# Side-chain changes in a minibinder against a glutaredoxin domain-containing protein

A loop phenylalanine stands out among charged and polar neighbors at this site on a glutaredoxin domain-containing protein from Candidatus Schekmanbacteria. Beside it runs a largely polar helix. The starting design, an 80-residue minibinder, meets both features with the first two of its three helices.

Target sequence: MNYDGILFLLRNDKKFCPNCEELRSIWLQNNLSKKIEIKHIDWEDRSEVIKALGEKGCPQFQILTDDKIPGIEVKEYNRNRYLTSVYDISLWWNKKYGAPVRASKE

Starting design: NLTEEEREEQKRAIYRFLVNFLKMFAKELKENATSREERKKIAKRHFKVFKRIVERAVKKGLLSEEQAEKFLEAFFKIAQ

Structure prediction before any mutation:
């Protein structure tokens, strides 16, 4: 399966992450499962996302395509391109797929 | 592009998602709200997200307005 990106979401075993759930809802509502893979991160074991993107936060979205979308500042770690805010991620999805954008940069 | 069957499965998936969101929200309040004031702060933050999810679902035709009202009422009952 050729994905356009990987969405790293916190598994909510011990902590509830509303931002993660907002992105999961957009992913579900807009049929992004064939375009974006979800990987679940345990609260207590962030090694997979740290190895990939250099940061332990969730949600994070790794871009696997060469797309450059104006107005979005893409972060880089070991040549991996990624986004860390719900606004930036939803805007990237909006420009690529027409999915809705969160109303603010928050 | 979706068949009628695929669209109906999407509606069921969103419904289950919203139910699960409420379950996780209730769990967080029970386990992590140390005071009435903290409970209100947590609820306000989560409501912003929950409301956006519900409104988007209605806009896409995946949730009826009547269902949305019931989900919002359920959220407020949990938040109290």

All structures here are computed, and each outcome reflects a predicted interface score rather than a measured affinity. Each step mutates the working design, the best so far, and is compared with it. Residues belong to the binder unless marked as the target's.

## Step 1. Glu28 and Leu62

Aspartate goes in place of Glu28, which grazes target Phe16 from helix 1, and phenylalanine in place of Leu62, a loop residue resting on target Gln29. The pair is predicted to be strongly deleterious and is dropped.

The binder shifts: Phe62 meets target Phe16, Asp28 has no stable partner, and contacts with target Gln29, Asn31 and Pro100 are lost. The new ring may favor a poorer placement, though either mutation could be responsible.

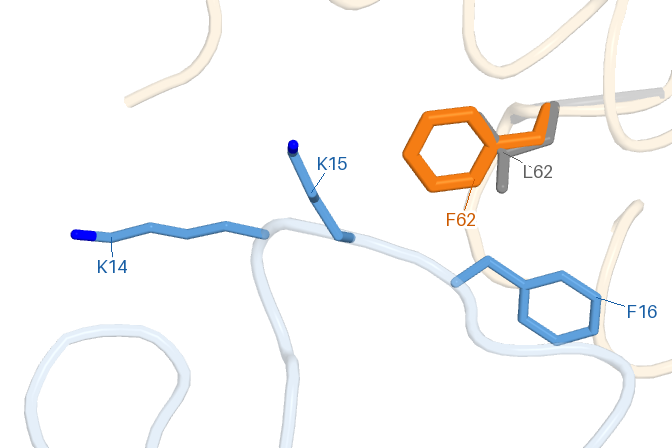
Phenylalanine (orange) in place of Leu62 (gray) near target Lys14, Lys15 and Phe16 (blue), with the old binder overlaid on the new pose. Throughout, dashed lines are the polar contacts of just the one model drawn; the discussion ignores those that don't recur across predictions.

## Step 2. Arg36

Lysine is tried in place of Arg36, a helix 2 residue with no persistent target contact. The mutation is predicted to be neutral, and arginine stays. Lysine makes no lasting contact either, and keeping the charge away from the interface probably changes little.

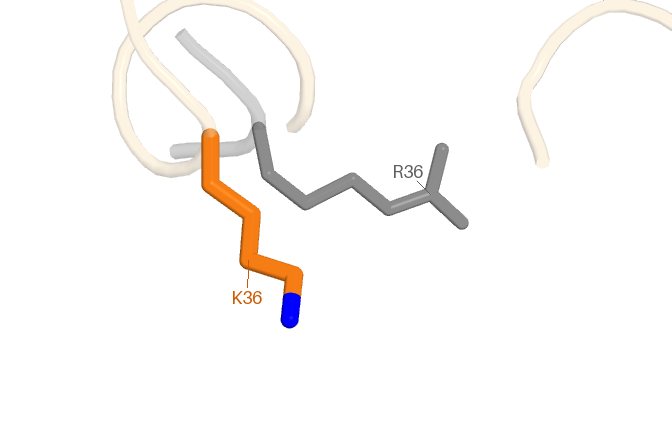
Lysine in place of Arg36, with no target residue near enough to draw.

## Step 3. Ile53

This step puts glutamine in place of Ile53, which lies against target Glu22 and Ser25 from helix 2 and shares a backbone hydrogen bond with target Gln29. By the score, the variant is far inferior, and it is discarded.

No reliable binding arrangement emerges. A polar amide may be costly to bury where the helices meet, even among polar target residues.

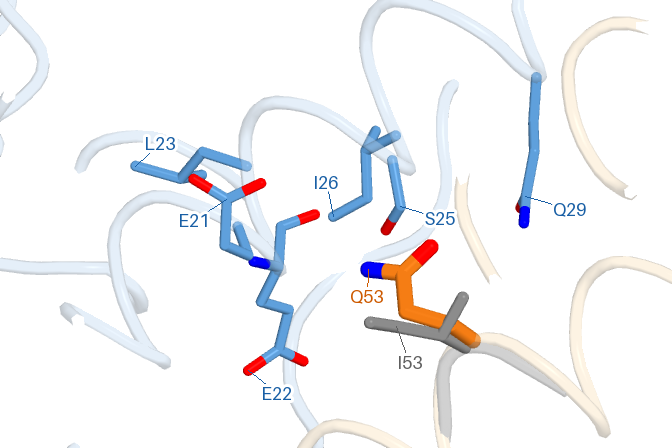
Glutamine in place of Ile53, overlaid on the earlier pose beside target Glu22, Ser25, Ile26 and Gln29.

## Step 4. Phe21 and Lys27

Helix 1 receives glutamate in place of Phe21, which contacts target Phe16 and Glu21, and tyrosine in place of Lys27, which hydrogen-bonds to the backbone of target Asp13. Together they are predicted to be highly deleterious, so neither is kept.

The variant cannot be placed with confidence. Trading an aromatic contact for a negative charge beside target Glu21 is a plausible cause, but losing the lysine may also matter.

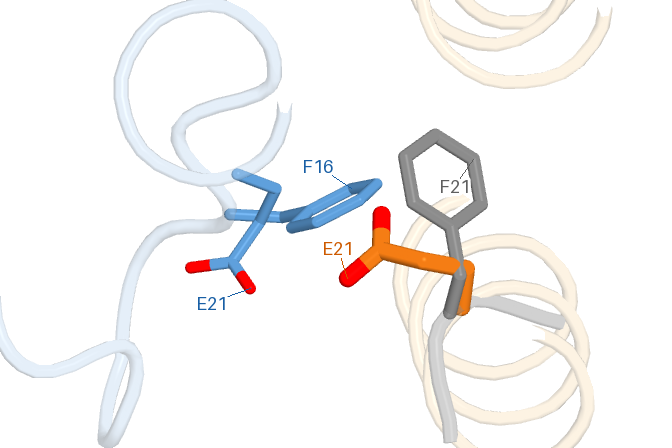
Glutamate in place of Phe21, overlaid on the earlier pose near target Phe16 and Glu21.

## Step 5. Ile53

Valine stands in place of Ile53, whose side chain touches target Glu22 and Ser25. The result is inferior by the score, and isoleucine remains.

Val53 keeps the contact with target Ser25 and the backbone bond to target Gln29, but no longer reaches target Glu22. Met24 also loses target Asn12. One carbon shorter, valine probably underfills the space between the helices.

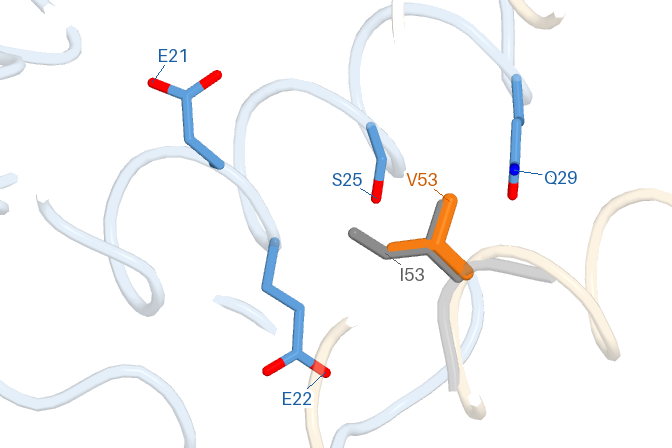
Valine in place of Ile53, with target Glu21, Glu22, Ser25 and Gln29.

## Step 6. Glu28

Phenylalanine is introduced in place of Glu28, which only brushes target Phe16. This mutation is predicted to be beneficial and enters the working design.

Phe28 settles against target Phe16, while Arg56 gains a contact with target Ile26. An aromatic ring presumably covers the target's nonpolar ring better than a carboxylate, which prefers water.

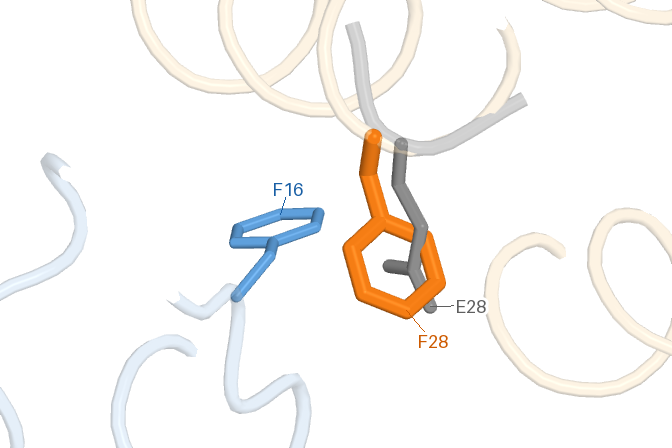
Phenylalanine in place of Glu28, beside target Phe16.

## Step 7. Phe21 and Ile53

Histidine in place of Phe21 accompanies valine in place of Ile53. The old ring touches target Phe16 and Glu21, and the isoleucine target Glu22 and Ser25. The combination is far inferior by the score and is set aside.

His21 keeps both partners, Val53 again loses target Glu22, and a hydrogen bond from Gln10 to target Asn31 disappears. Valine alone costs less in step 5, which suggests that the smaller, more polar histidine adds to the penalty.

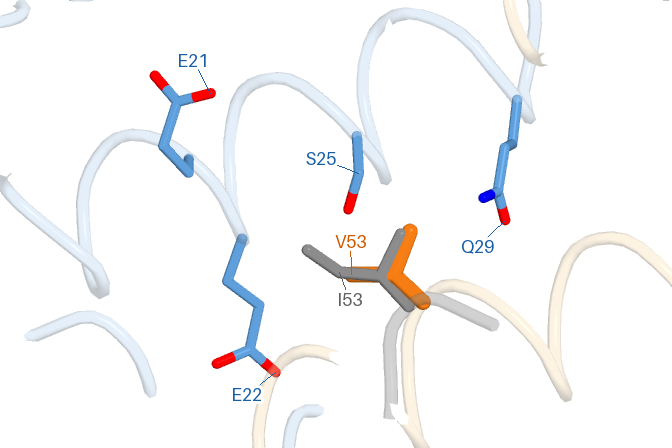
Valine in place of Ile53, facing target Glu22, Ser25 and Gln29.

## Step 8. Phe21 and Ile53

Leucine goes in place of both Phe21, next to target Phe16 and Glu21, and Ile53, next to target Glu22 and Ser25. The predicted effect is strongly deleterious, leaving the working design unchanged.

The binder's position becomes uncertain. Both sites remain hydrophobic, so shape appears to matter at one or both: leucine has neither a flat ring nor isoleucine's branch near the backbone.

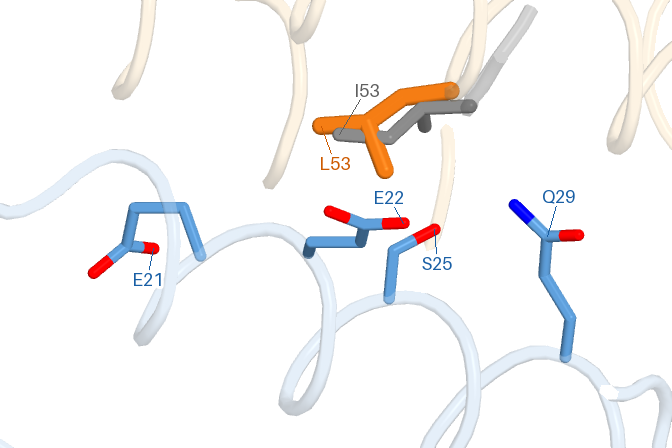
Leucine in place of Ile53, near target Glu21, Glu22, Ser25 and Gln29.

## Step 9. Arg56

Helix 2 takes leucine in place of Arg56, which forms a salt bridge with target Glu22 and leans on target Ile26 and Pro100. Far inferior by the score, the variant is rejected.

It yields no dependable model of the complex. Leucine probably lacks both the reach and the polar tip needed to engage this part of the target.

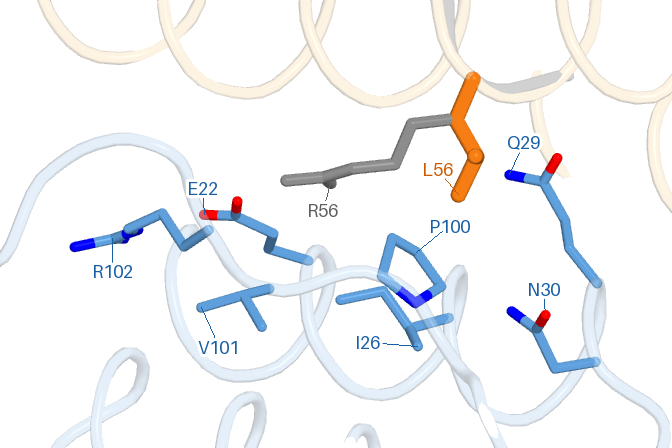
Leucine in place of Arg56, with target Glu22, Ile26, Pro100 and Arg102.

## Step 10. Phe17 and Arg56

Leucine in place of Phe17 is paired with tyrosine in place of Arg56. From helix 1, Phe17 spans target Glu21, Arg24, Ser25 and Leu28, while Arg56 meets target Glu22, Ile26 and Pro100. The pair is predicted to be neutral and is not adopted.

Leu17 touches only target Arg24 and Ser25. Tyr56 lies on target Gln29 and Pro100 and hydrogen-bonds to target Asn30. Helix 1 gains packing elsewhere, but Ile53 and Lys60 lose their hydrogen bonds to the target. Tyrosine's contacts may make up for the salt bridge, or the two mutations may offset each other.

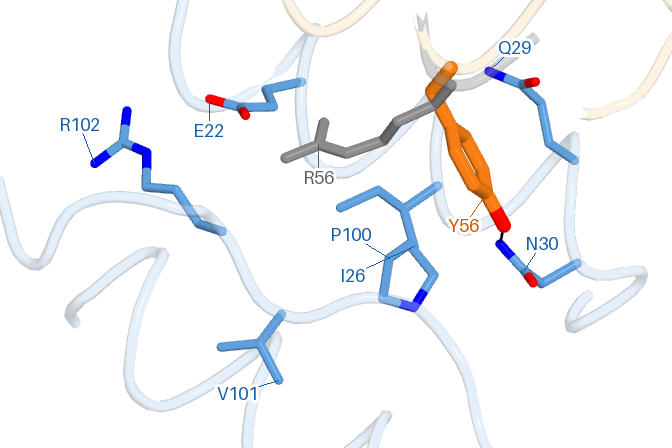
Tyrosine in place of Arg56, among target Glu22, Gln29, Asn30 and Pro100.

## Step 11. His46 and Val49

Helix 2 receives threonine in place of His46, which touches target Phe16 and Pro18, and isoleucine in place of Val49, which touches target Pro18 and Glu22. The variant is superior by the score and becomes the working design.

Thr46 contacts only target Phe16, Ile49 keeps valine's partners, and Phe25 now reaches target Phe16. A smaller residue beside a larger one may fit the target's ring and proline more closely, though their contributions cannot be separated.

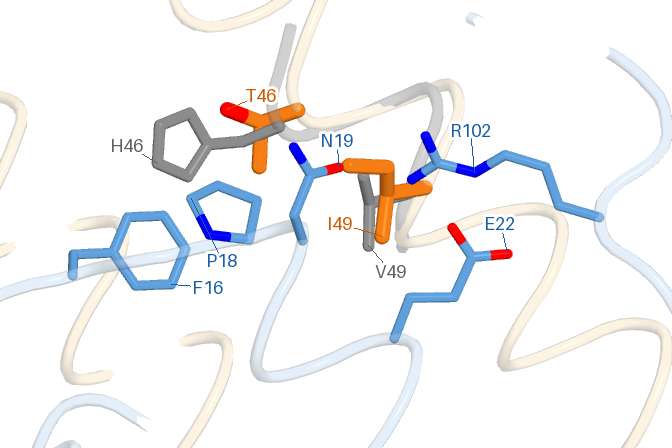
Threonine in place of His46 and isoleucine in place of Val49, with target Phe16, Pro18 and Glu22.

## Step 12. Leu2 and Gln10

Asparagine is put in place of Leu2, a loop residue against target Asn31, and tyrosine in place of Gln10. From helix 1, that glutamine hydrogen-bonds to target Asn31 and the backbone of target Leu28 and Gln29. These mutations are predicted to be deleterious and are dropped.

Asn2 has no stable contact, and Tyr10 merely skims target Leu28 and Asn31. The binder probably loses an anchor at the end of the target helix.

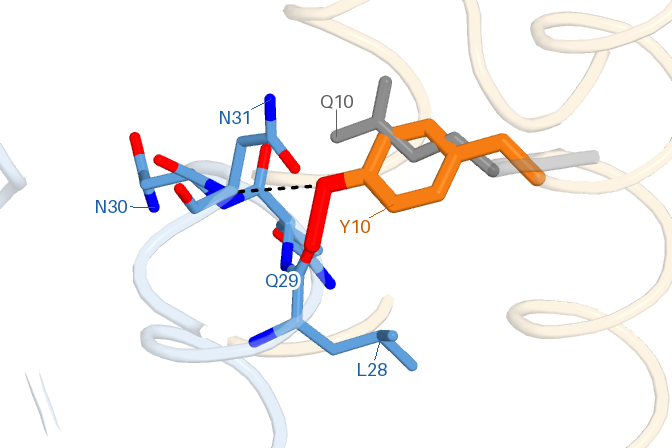
Tyrosine in place of Gln10, near target Leu28, Gln29, Asn30 and Asn31.

## Step 13. Phe21 and Arg56

This step combines tyrosine in place of Phe21, the neighbor of target Phe16 and Glu21, with lysine in place of Arg56, the partner of target Glu22 and Pro100. By the score it is far inferior, and the working design stands.

Tyr21 keeps its neighbors. Lys56 touches target Pro100 but forms no salt bridge, and Gln10 loses its bond to target Asn31. The cost may come from burying a hydroxyl, from losing the bridge without a replacement, or from both.

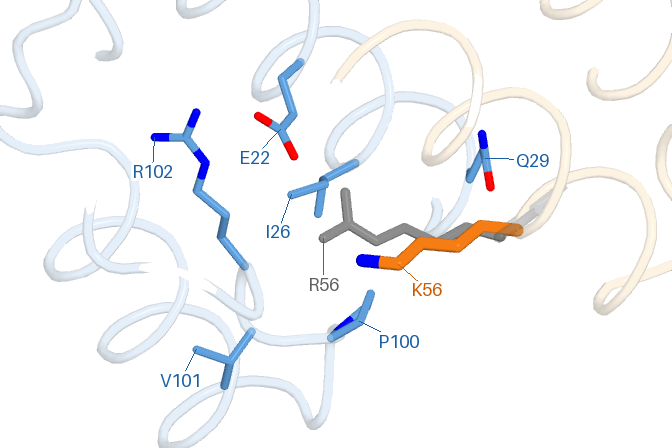
Lysine in place of Arg56, with target Glu22, Pro100 and Arg102.

## Step 14. Ile14

Methionine is tried in place of Ile14, which rests on target Leu28 and Gln29 from helix 1. The predicted effect is neutral, so isoleucine is retained.

Met14 covers the same residues. Target Leu28 gains Ala13 as a neighbor but loses Phe17, and Lys60 leaves target Gln29. Either nonpolar chain seems adequate here.

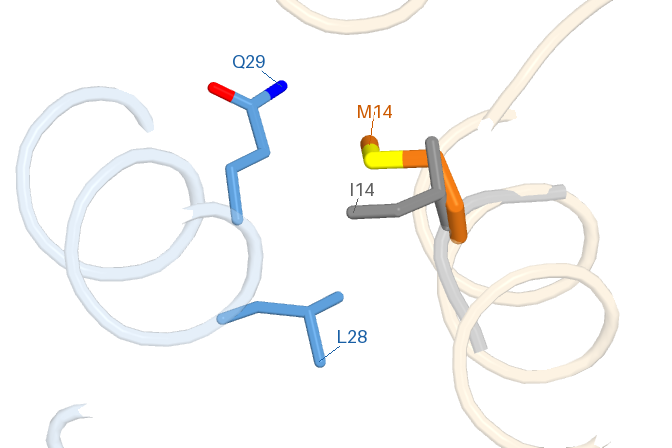
Methionine in place of Ile14, beside target Leu28 and Gln29.

## Step 15. Met24 and Arg56

Serine goes in place of Met24, which reaches from helix 1 to target Asn12, Asp13 and Phe16, and aspartate in place of Arg56, which contacts target Glu22 and Pro100. The pair is predicted to be severely deleterious and is discarded.

Ser24 touches target Phe16 and hydrogen-bonds to the backbone of target Asn12. Asp56 forms a salt bridge with target Arg102, and Ala57 gains a backbone bond to target Gln29, but Ile53 loses target Glu22. The new polar bonds may not repay the reduced packing and an acid placed near that glutamate.

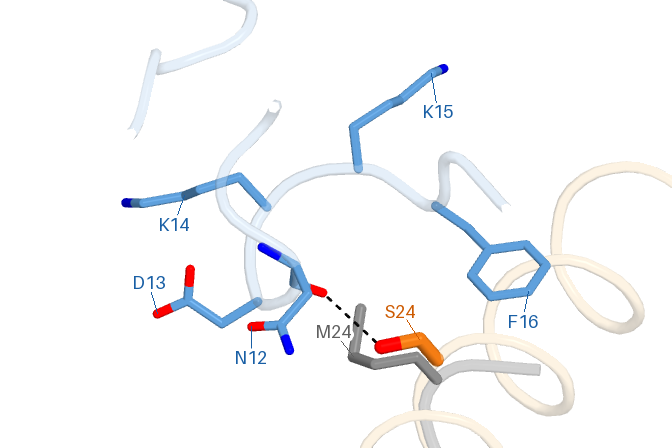
Serine in place of Met24, along target Asn12 through Phe16.

## Step 16. Phe17 and Lys77

Leucine in place of Phe17 comes with arginine in place of Lys77. Phe17 covers target Glu21, Arg24, Ser25 and Leu28, whereas Lys77, in helix 3, has no lasting target contact. The variant is superior by the score, and both mutations are kept.

Leu17 sits on target Arg24 and Ser25, and Arg77 stays unengaged. Ala13 gains target Leu28 and Phe21 gains target Pro18, while Lys60 loses target Gln29. The smaller leucine may let helix 1 settle closer, as the packing in step 10 also hints, but it is never tested alone.

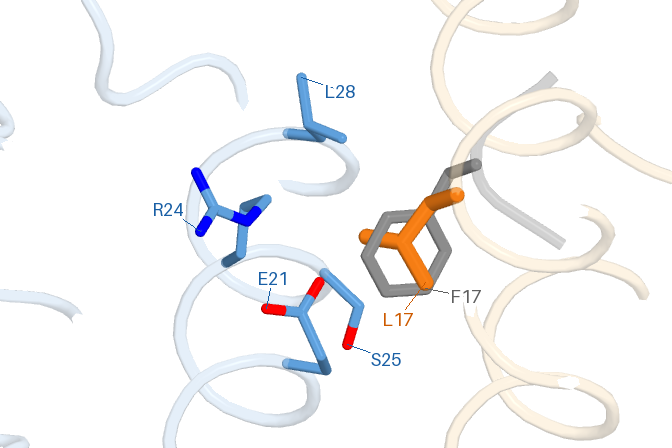
Leucine in place of Phe17, with target Glu21, Arg24, Ser25 and Leu28.

## What the predictions favor

The best design carries the mutations of steps 6, 11 and 16. It is far superior to the start by the score, and its interface is predicted with confidence.

Final design: NLTEEEREEQKRAIYRLLVNFLKMFAKFLKENATSREERKKIAKRTFKIFKRIVERAVKKGLLSEEQAEKFLEAFFRIAQ

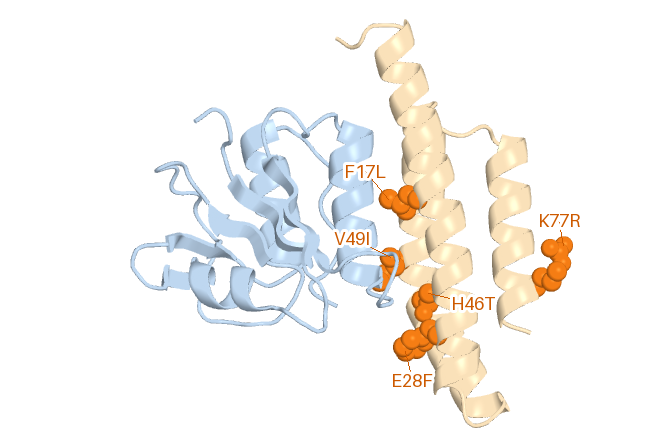
The final complex, with the target pale blue, the binder pale orange and side chains that differ from the start as orange spheres.

The predictions favor a largely nonpolar enclosure for target Phe16, built from Phe21, Met24, Phe25, Phe28 and Thr46. Phenylalanine at position 28 is the one gain isolated by a single mutation. Every replacement of Phe21 fares much worse, although each comes with a second mutation.

Along the target helix, they favor closely fitted aliphatic side chains: Ile53, isoleucine or methionine at position 14 and, on the evidence of paired mutations, Ile49 and Leu17. At the margins, they favor Gln10 bonding to the target backbone with Leu2 nearby, and a long side chain with a polar tip at position 56. Arginine paired with target Glu22 is best supported there, though tyrosine may serve. They disfavor a shorter or polar residue at position 53 and leucine at position 56, and give no support to lysine or aspartate at the latter.